# Side-chain preferences of a minibinder against RuvC

RuvC is a crossover junction endodeoxyribonuclease, the bacterial enzyme that resolves Holliday junctions. The site studied here was largely helical, bordered by strands and loops that exposed backbone for hydrogen bonding.

Target sequence: MSTPIRILGIDPGLRHTGWGVIEQSGARLVHIAHGVIDPPTDLSMAERLGHIFEAVGELARHHAPHAAGVEETLVNANPRSALKLGQARGAAMAALAMAGVSVAEFAPRQIKLSVVGTGTADKDQVKFMVQRLLPRAGEMKLDAADALACAICAAHHLPLQMKRGAA

Starting minibinder: QDEEDEEAEEVLAVLFQYLVANSGNFSNGDLRRYRRFMRGAVREAEERLDESESERDRREYVFMRNLLDVIEEILEERARQ

The predicted pose of the binder on its target:
Amino acid sequence: MSTPIRILGIDPGLRHTGWGVIEQSGARLVHIAHGVIDPPTDLSMAERLGHIFEAVGELARHHAPHAAGVEETLVNANPRSALKLGQARGAAMAALAMAGVSVAEFAPRQIKLSVVGTGTADKDQVKFMVQRLLPRAGEMKLDAADALACAICAAHHLPLQMKRGAA
Amino acid sequence: QDEEDEEAEEVLAVLFQYLVANSGNFSNGDLRRYRRFMRGAVREAEERLDESESERDRREYVFMRNLLDVIEEILEERARQ
């Protein structure tokens, strides 16, 4: 018999940060909540990062997750976009750390592998699998679907992390 | 590397367990869509294995093949009911 483990997933973004919360009990996955953090558009960069930091911290306090998964920033041909995404990721990770939540980072390929069974799945297939693994989640924006996928990925890795940490 | 390959194998095994435990959430149409997707993924993995002949690509192919087999088995079982 497995004790339920609550996991928060984060898909960082300066304009839209996706988040999702699930519970895992053995092989069963249960949707708890999901959404998107949308900082006001008139905020400065520092204020936007502060908004993300506080919103993620509040999610951590409200949902009390045992662990969190955060998607790693993809390196692409646009260094400015990669830098900005890294800033949003940093704010989210710092908020989780300050809330005492254990954080694991996952590459996009790892998340896709965990949810679909291949590292090359497109976003439609990822969302399709998220909706079928978490049928009660209902409609969701792509950012929230990506965050839930990250949470599922973290759930896949939690037994290994829990064993190592508990020992 | 070996540790990354072992982690991937464990993750895929967990996905297999999730699929089996939660298969009731998938309609036959959902499973046929997933099967079609996985057939493409298996073909691509086979092409990579044919080019590289590496142990890593072989393990990846085998795991994807096994996942596809599970999807097909679920569909076959439902057809018998």
């Amino acid at each position: 018999m497995s004790t339920p483990i609550r996991i928060l997933g984060i898909d960082p973004g300066l304009r839209h940060t996706g988040w999702g919360v699930i519970e895992q009990s053995g092989a069963r996955l249960v949707h708890i909540a999901h959404g998107v953090i949308d900082p006001p558009t008139d905020l400065s960069m520092a204020e936007r990062l502060g908004h993300i930091f506080e919103a993620v911290g509040e999610l951590a306090r409200h949902h009390a997750p045992h662990a969190a998964g955060v998607e790693e920033t993809l390196v692409n041909a646009n260094p400015r976009s990669a830098l900005k995404l890294g800033q949003a990721r940093g704010a989210a990770m710092a908020a989780l750390a300050m809330a005492g939540v254990s954080v694991a980072e996952f590459a996009p390929r790892q998340i896709k592998l965990s949810v679909v069974g291949t590292g090359t799945a497109d976003k439609d297939q990822v969302k399709f699998m998220v909706q079928r693994l978490l049928p009660r989640a209902g409609e969701m924006k792509l950012d929230a679907a990506d965050a839930l996928a990250c949470a599922i990925c973290a759930a896949h890795h939690l037994p290994l992390q829990m064993k190592r940490g508990a020992a | 590397q070996d540790e990354e390959d072992e982690e991937a194998e464990e993750v895929l095994a967990v996905l297999f367990q999730y699929l089996v435990a939660n298969s009731g959430n998938f309609s036959n149409g959902d499973l046929r869509r997933y099967r079609r997707f996985m057939r493409g993924a298996v073909r691509e993995a086979e092409e990579r294995l044919d080019e590289s002949e590496s142990e890593r690509d072989r393990r990846e192919y085998v795991f994807m093949r096994n996942l596809l087999d599970v999807i097909e088995e679920i569909l076959e079982e439902r057809a018998r009911q």

All structures and outcomes were computational predictions, and none was confirmed by experiment. Each candidate was built on and compared with the reference, the best design up to that point. The binder had 81 residues in three helices, so residues numbered above 100 belong to RuvC; lower numbers are the binder's unless stated otherwise.

## The contact faces of helices 1 and 2

The first candidate combined E7R, E10R, V11S and F37W. On helix 1, E7 had contacted H157, E10 L160, and V11 S114 and H157; on helix 2, F37 had touched V116, T118, A121 and Q125. The mutant was predicted to bind more readily and became the reference. R7 reached F106, R10 met H156, S11 hydrogen-bonded to S114 and H157, and W37 lay against Q125 and F128. A hydroxyl plausibly suited the polar neighbours of position 11, although no mutation was isolated.

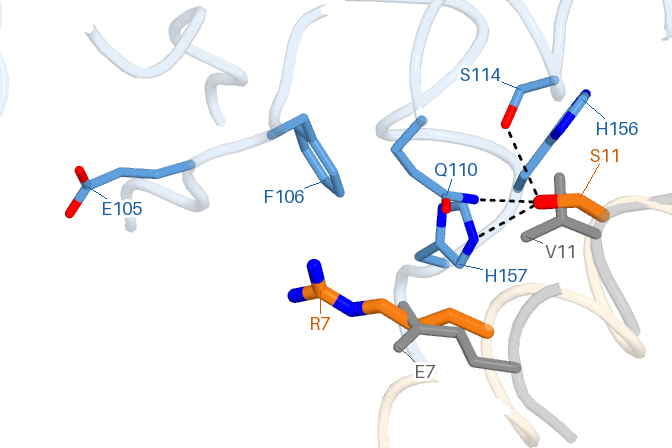
E7R and V11S are shown near F106, S114 and H157, with old side chains gray, new ones orange and target residues blue. The close-ups each come from a single predicted structure, whose polar contacts are dashed; the text follows the consensus of the predictions, so the two can differ.

R33I and Y34W changed an arginine resting on F128 and a tyrosine touching V116 and M129. Grafting them onto the reference improved its modelled grip, and both were kept. I33 still met F128, while W34 retained M129 and the hydrogen bond to the V116 backbone. More hydrophobic side chains may have suited this nonpolar patch.

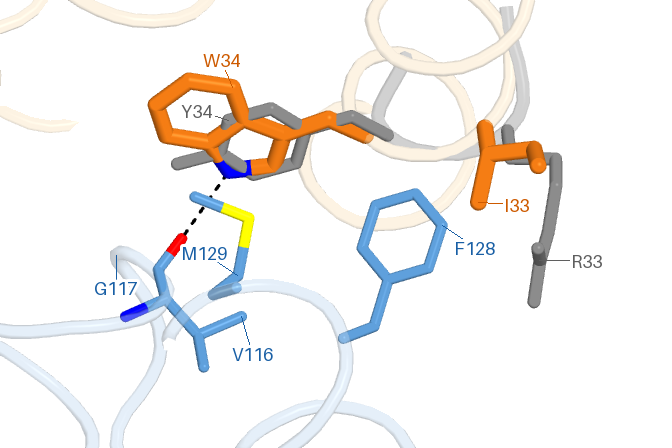
Y34W and R33I are shown with V116, F128 and M129.

R10K, S11I and A21D came next. R10 had bonded to the H156 backbone and S11 to Q110, S114 and H157, while A21 grazed RuvC's A27. In a word, the prediction was worse. Neither K10 nor I11 made those hydrogen bonds, a possible cause, and D21 gained nothing.

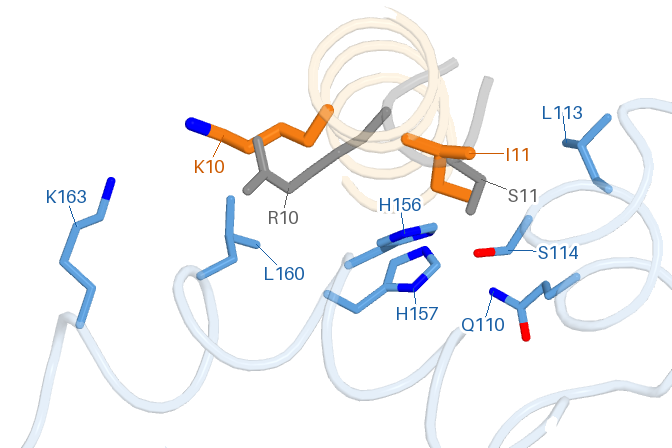
S11I and R10K are shown with Q110, S114, H156 and H157.

## The middle of helix 1 and the neighbouring helices

A8D, L15F, I33A and E44L altered the contacts of L15 with V116 and I33 with F128, plus two marginal positions. In silico, affinity fell. Although D8 formed a salt bridge with R109 and F15 packed broadly, A33 left F128 and R7 lost E105, F106 and H157. These losses may have outweighed the gains.

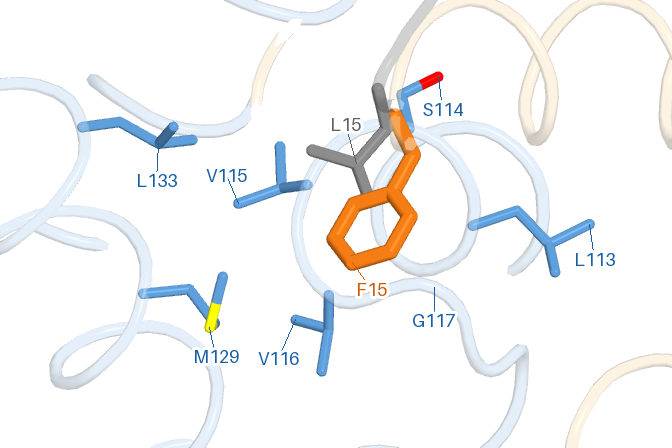
L15F is shown with S114, V115, V116 and M129.

A8Y, L15H, A21I and A41K replaced the same leucine, two peripheral alanines and an alanine lying on T118. Together they greatly decreased predicted affinity. Y8 bonded to H157 and K41 to T120, but H15 moved from V116 to H156 and R7 again lost contacts. The bulkier replacements perhaps displaced helix 1.

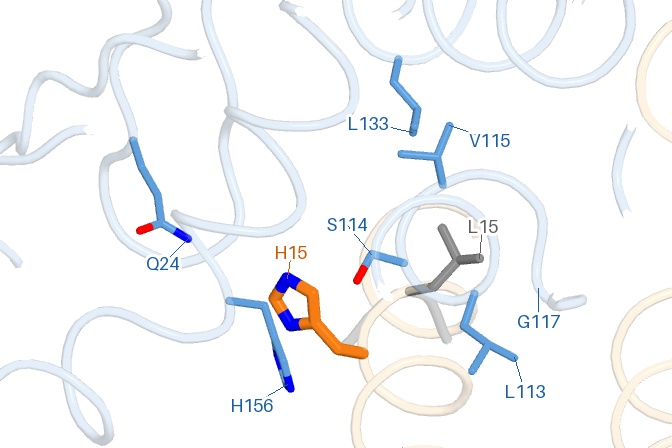
L15H is shown with S114, V115 and H156.

Y18F and N22Q changed residues hydrogen-bonded to RuvC's backbone at L133 and A27, respectively. For predicted binding, the pair was inconsequential, and the reference stayed. F18 packed against RuvC's L29 and H156, and Q22 against L133, suggesting that packing could substitute for those bonds.

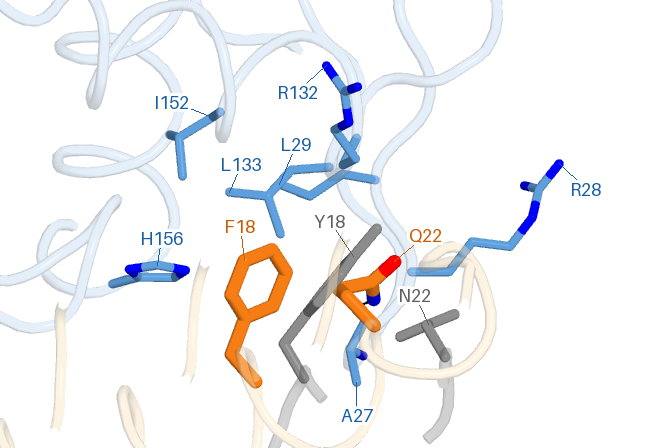
Y18F and N22Q are shown with RuvC's A27, L29, L133 and H156.

A21G, N22S, I33L and L67E involved N22's backbone bond, I33's contact with F128, and residues skimming RuvC's A27 and G117. This candidate was expected to bind far less readily. L33 kept F128, but S22 lost the bond and R7 lost contacts. Similar losses had just been tolerated, so helix destabilization by glycine, or a carboxylate near V116 and G117, may have contributed.

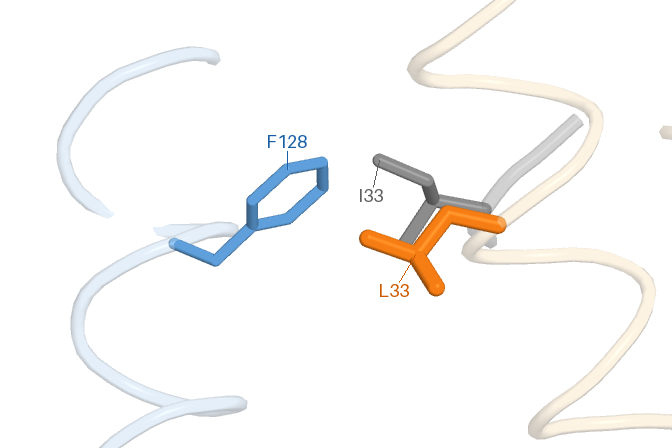
I33L is shown beside F128.

R7E, R10E and W34Y restored starting residues and were joined by M64F at the edge of the site. R7, R10 and W34 had bonded to the backbones of E105, H156 and V116. The set loosened the modelled grip. Y34 kept its bond and F64 met T118, but both glutamates scarcely reached RuvC, perhaps because carboxylates cannot donate hydrogen bonds to backbone carbonyls.

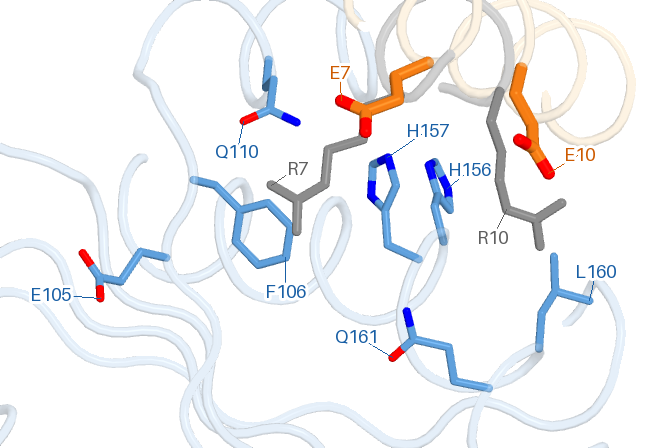
R7E and R10E are shown with E105, F106, H156 and H157.

N22R, D30N and A41G replaced the partner of RuvC's A27, an aspartate salt-bridged to R132, and the alanine on T118. The computed verdict was far worse, with no reliable placement of the binder. Losing the charge pair was one plausible cause, but there were no contacts to confirm it.

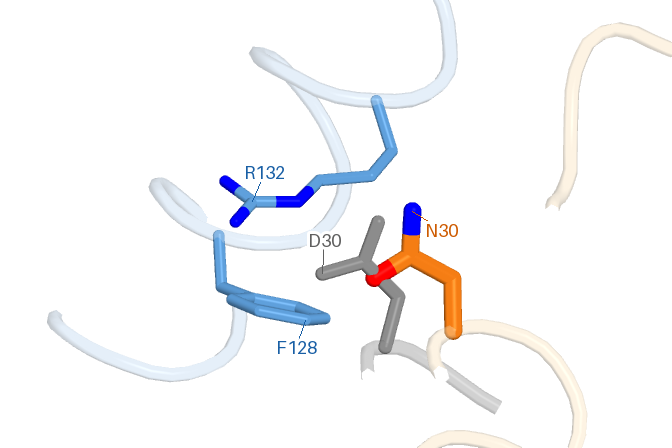
D30N is shown with F128 and R132.

Y18Q, I33R and M64Y followed. Y18 had rested on RuvC's L29 and L133, and I33 on F128, whereas M64 was marginal. In the model, affinity dropped. Q18 bonded to the backbone of RuvC's A27 as N22 lost that bond, R33 kept F128, and Y64 met L113 and T118. Reduced hydrophobic character at 18 and 33 may have been costly.

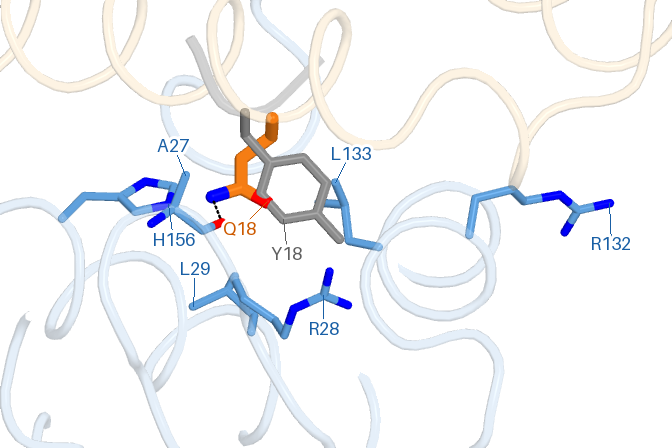
Y18Q is shown with RuvC's A27, L29 and L133.

S11T, L12G, L15Q and N22Y altered the hydrogen-bonding residues S11 and N22, and leucines covering L113, V116 and G117. Predicted affinity was essentially unaltered, and the reference stayed. Y22 packed against RuvC's L29 and L133, while the other three largely lost contact. The contacts did not readily explain this tolerance.

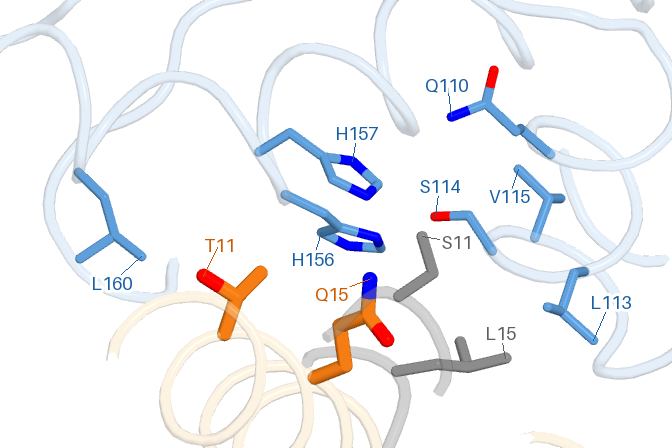
L15Q and S11T are shown with Q110, S114 and H157.

L15A and W34E changed two partners of V116, the tryptophan also touching M129. For predicted binding, the pair was very harmful, and no dependable complex emerged. Shrinking one nonpolar side chain and charging the other probably disrupted the hydrophobic centre of the interface.

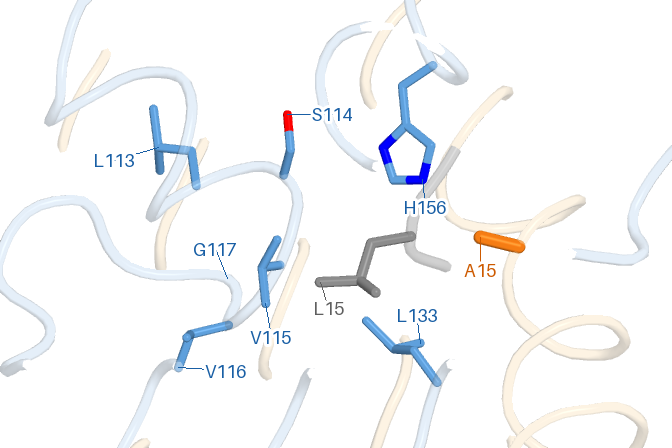
L15A, laid onto the reference's pose, is shown with V115, V116 and L133.

V14G, Y18T and E44R replaced a valine on H156, the tyrosine on RuvC's L29 and L133, and a glutamate brushing T120. This candidate was predicted to bind more readily and became the reference. T18 and the G14 backbone both hydrogen-bonded to H156, T18 retained RuvC's L29, and R44 remained peripheral. Smaller residues may have let helix 1 settle closer to H156.

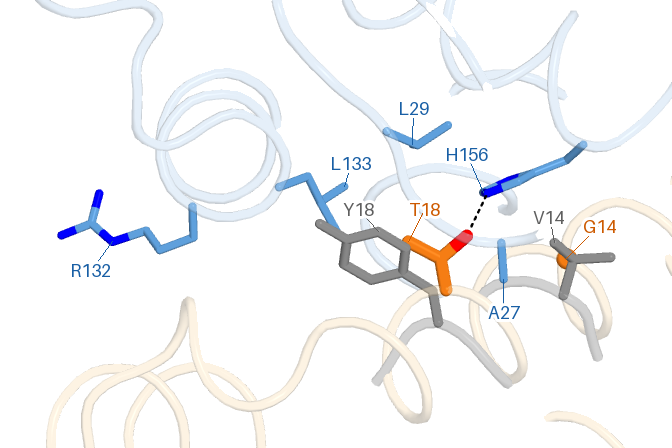
Y18T and V14G are shown with RuvC's L29, L133 and H156.

## The start of helix 1 and the target's G117 loop

R7K and R10A changed two arginines lying on H157, with R7 also engaging F106 and the E105 backbone. They left the modelled grip about unchanged and were not adopted. K7 preserved the backbone bond and A10 still touched H157, suggesting that lysine could serve at 7 and that 10 did not require a charge.

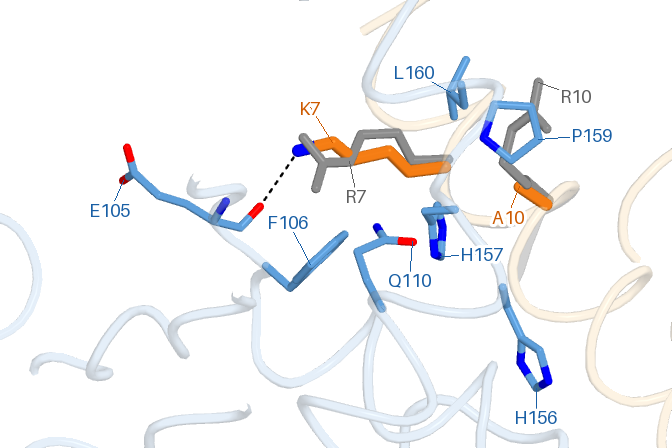
R7K and R10A are shown with E105, F106 and H157.

E4Y, R7Y, S11N and W37H affected the marginal E4, R7's bond to E105, S11's bonds to Q110 and H157, and W37's packing across V116, Q125, F128 and M129. In short, the prediction was far worse. Y4 and N11 made hydrogen bonds, but Y7 lost E105 and H37 retained only Q125. Uncovering the nonpolar patch probably contributed.

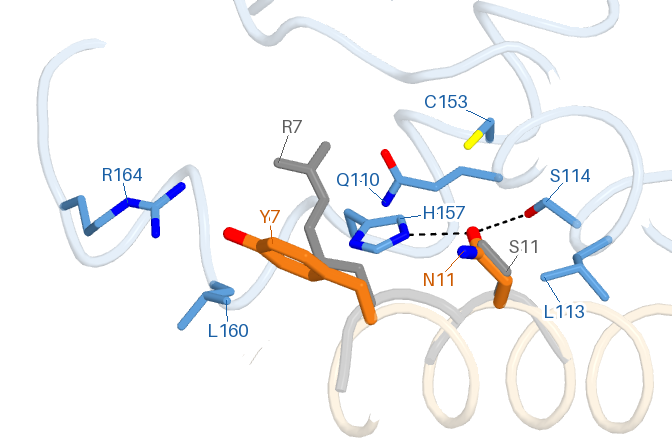
S11N and R7Y are shown with Q110, S114 and H157.

E4M, A8G, L15Y and M64E came together. A8's backbone had bonded to Q110, L15 had nestled against S114, V115, V116 and L133, and the others were marginal. Computed affinity fell. E64 bonded to T118, but G8 disengaged, Y15 touched only S114 and H156, and R7 lost contacts. As with phenylalanine and histidine, a ring at 15 may have shifted helix 1.

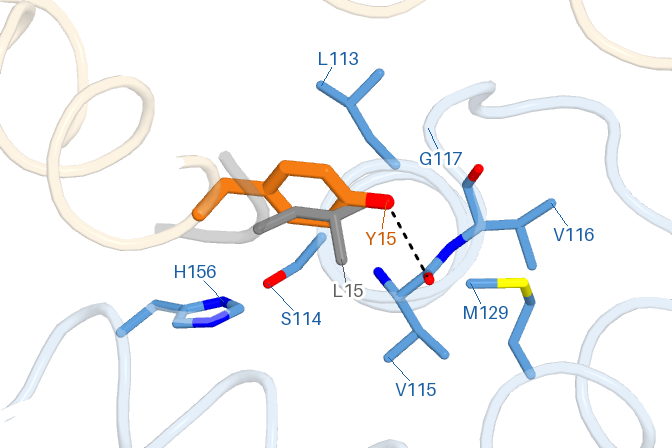
L15Y is shown with S114, V116 and H156.

R7E and M38R replaced the arginine at E105 and F106 and a methionine lying on G117. They sharply decreased predicted affinity. R38 gained a bond to the G117 backbone, whereas E7 touched Q110 and H157 but lost E105 and F106. This echoed the earlier glutamate at 7, although placing a charge at 38 could also have been costly.

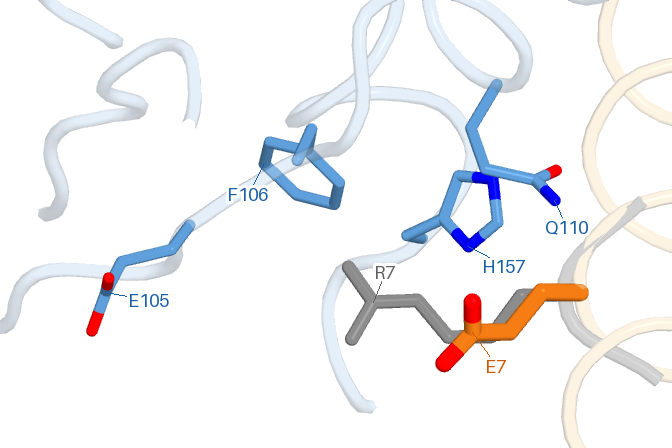
R7E is shown with E105, F106, Q110 and H157.

R10L and M38A changed residues packed against H157 and G117, respectively. For predicted binding, the pair was harmful. L10 kept H157, but A38 no longer reached RuvC, making the loss of methionine the likelier cause.

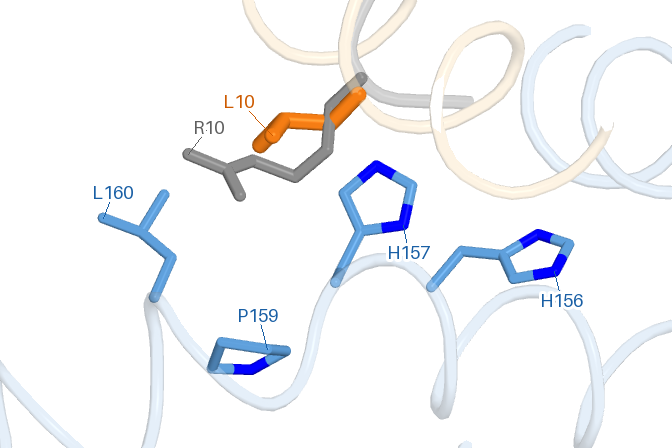
R10L is shown with H156, H157 and L160.

## The interface as a whole

The best design carried E7R, E10R, V11S, V14G, Y18T, R33I, Y34W, F37W and E44R. It was predicted to bind far better than the starting design, with a confidently modelled interface.

Final sequence: QDEEDERAERSLAGLFQTLVANSGNFSNGDLRIWRRWMRGAVRRAEERLDESESERDRREYVFMRNLLDVIEEILEERARQ

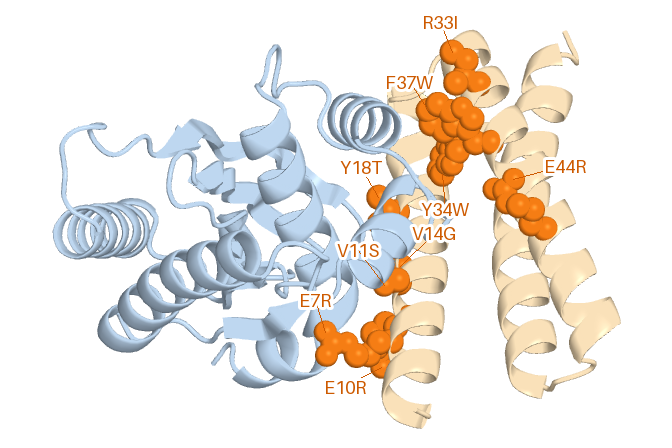
The final complex is shown with RuvC pale blue, the binder pale orange and side chains differing from the start as orange spheres.

Because mutations came in groups, preferences at single positions remained inferences. On helix 1, the predictions favored a long, positively charged donor at 7 for the E105 backbone, serine at 11 for Q110 and H157, and the compact pair G14 and T18 facing H156. On helix 2, they favored hydrophobic cover for V116, G117, F128 and M129, supplied by I33, W34, W37 and M38, with D30 paired to R132. Leucine suited position 15, although glutamine was tolerated in one combination, and positions 10 and 22 accepted some variety.

The predictions disfavored combinations that put glutamate at 7 or 34, placed a ring at 15, neutralized D30, or replaced W37 or M38 with smaller or more polar residues.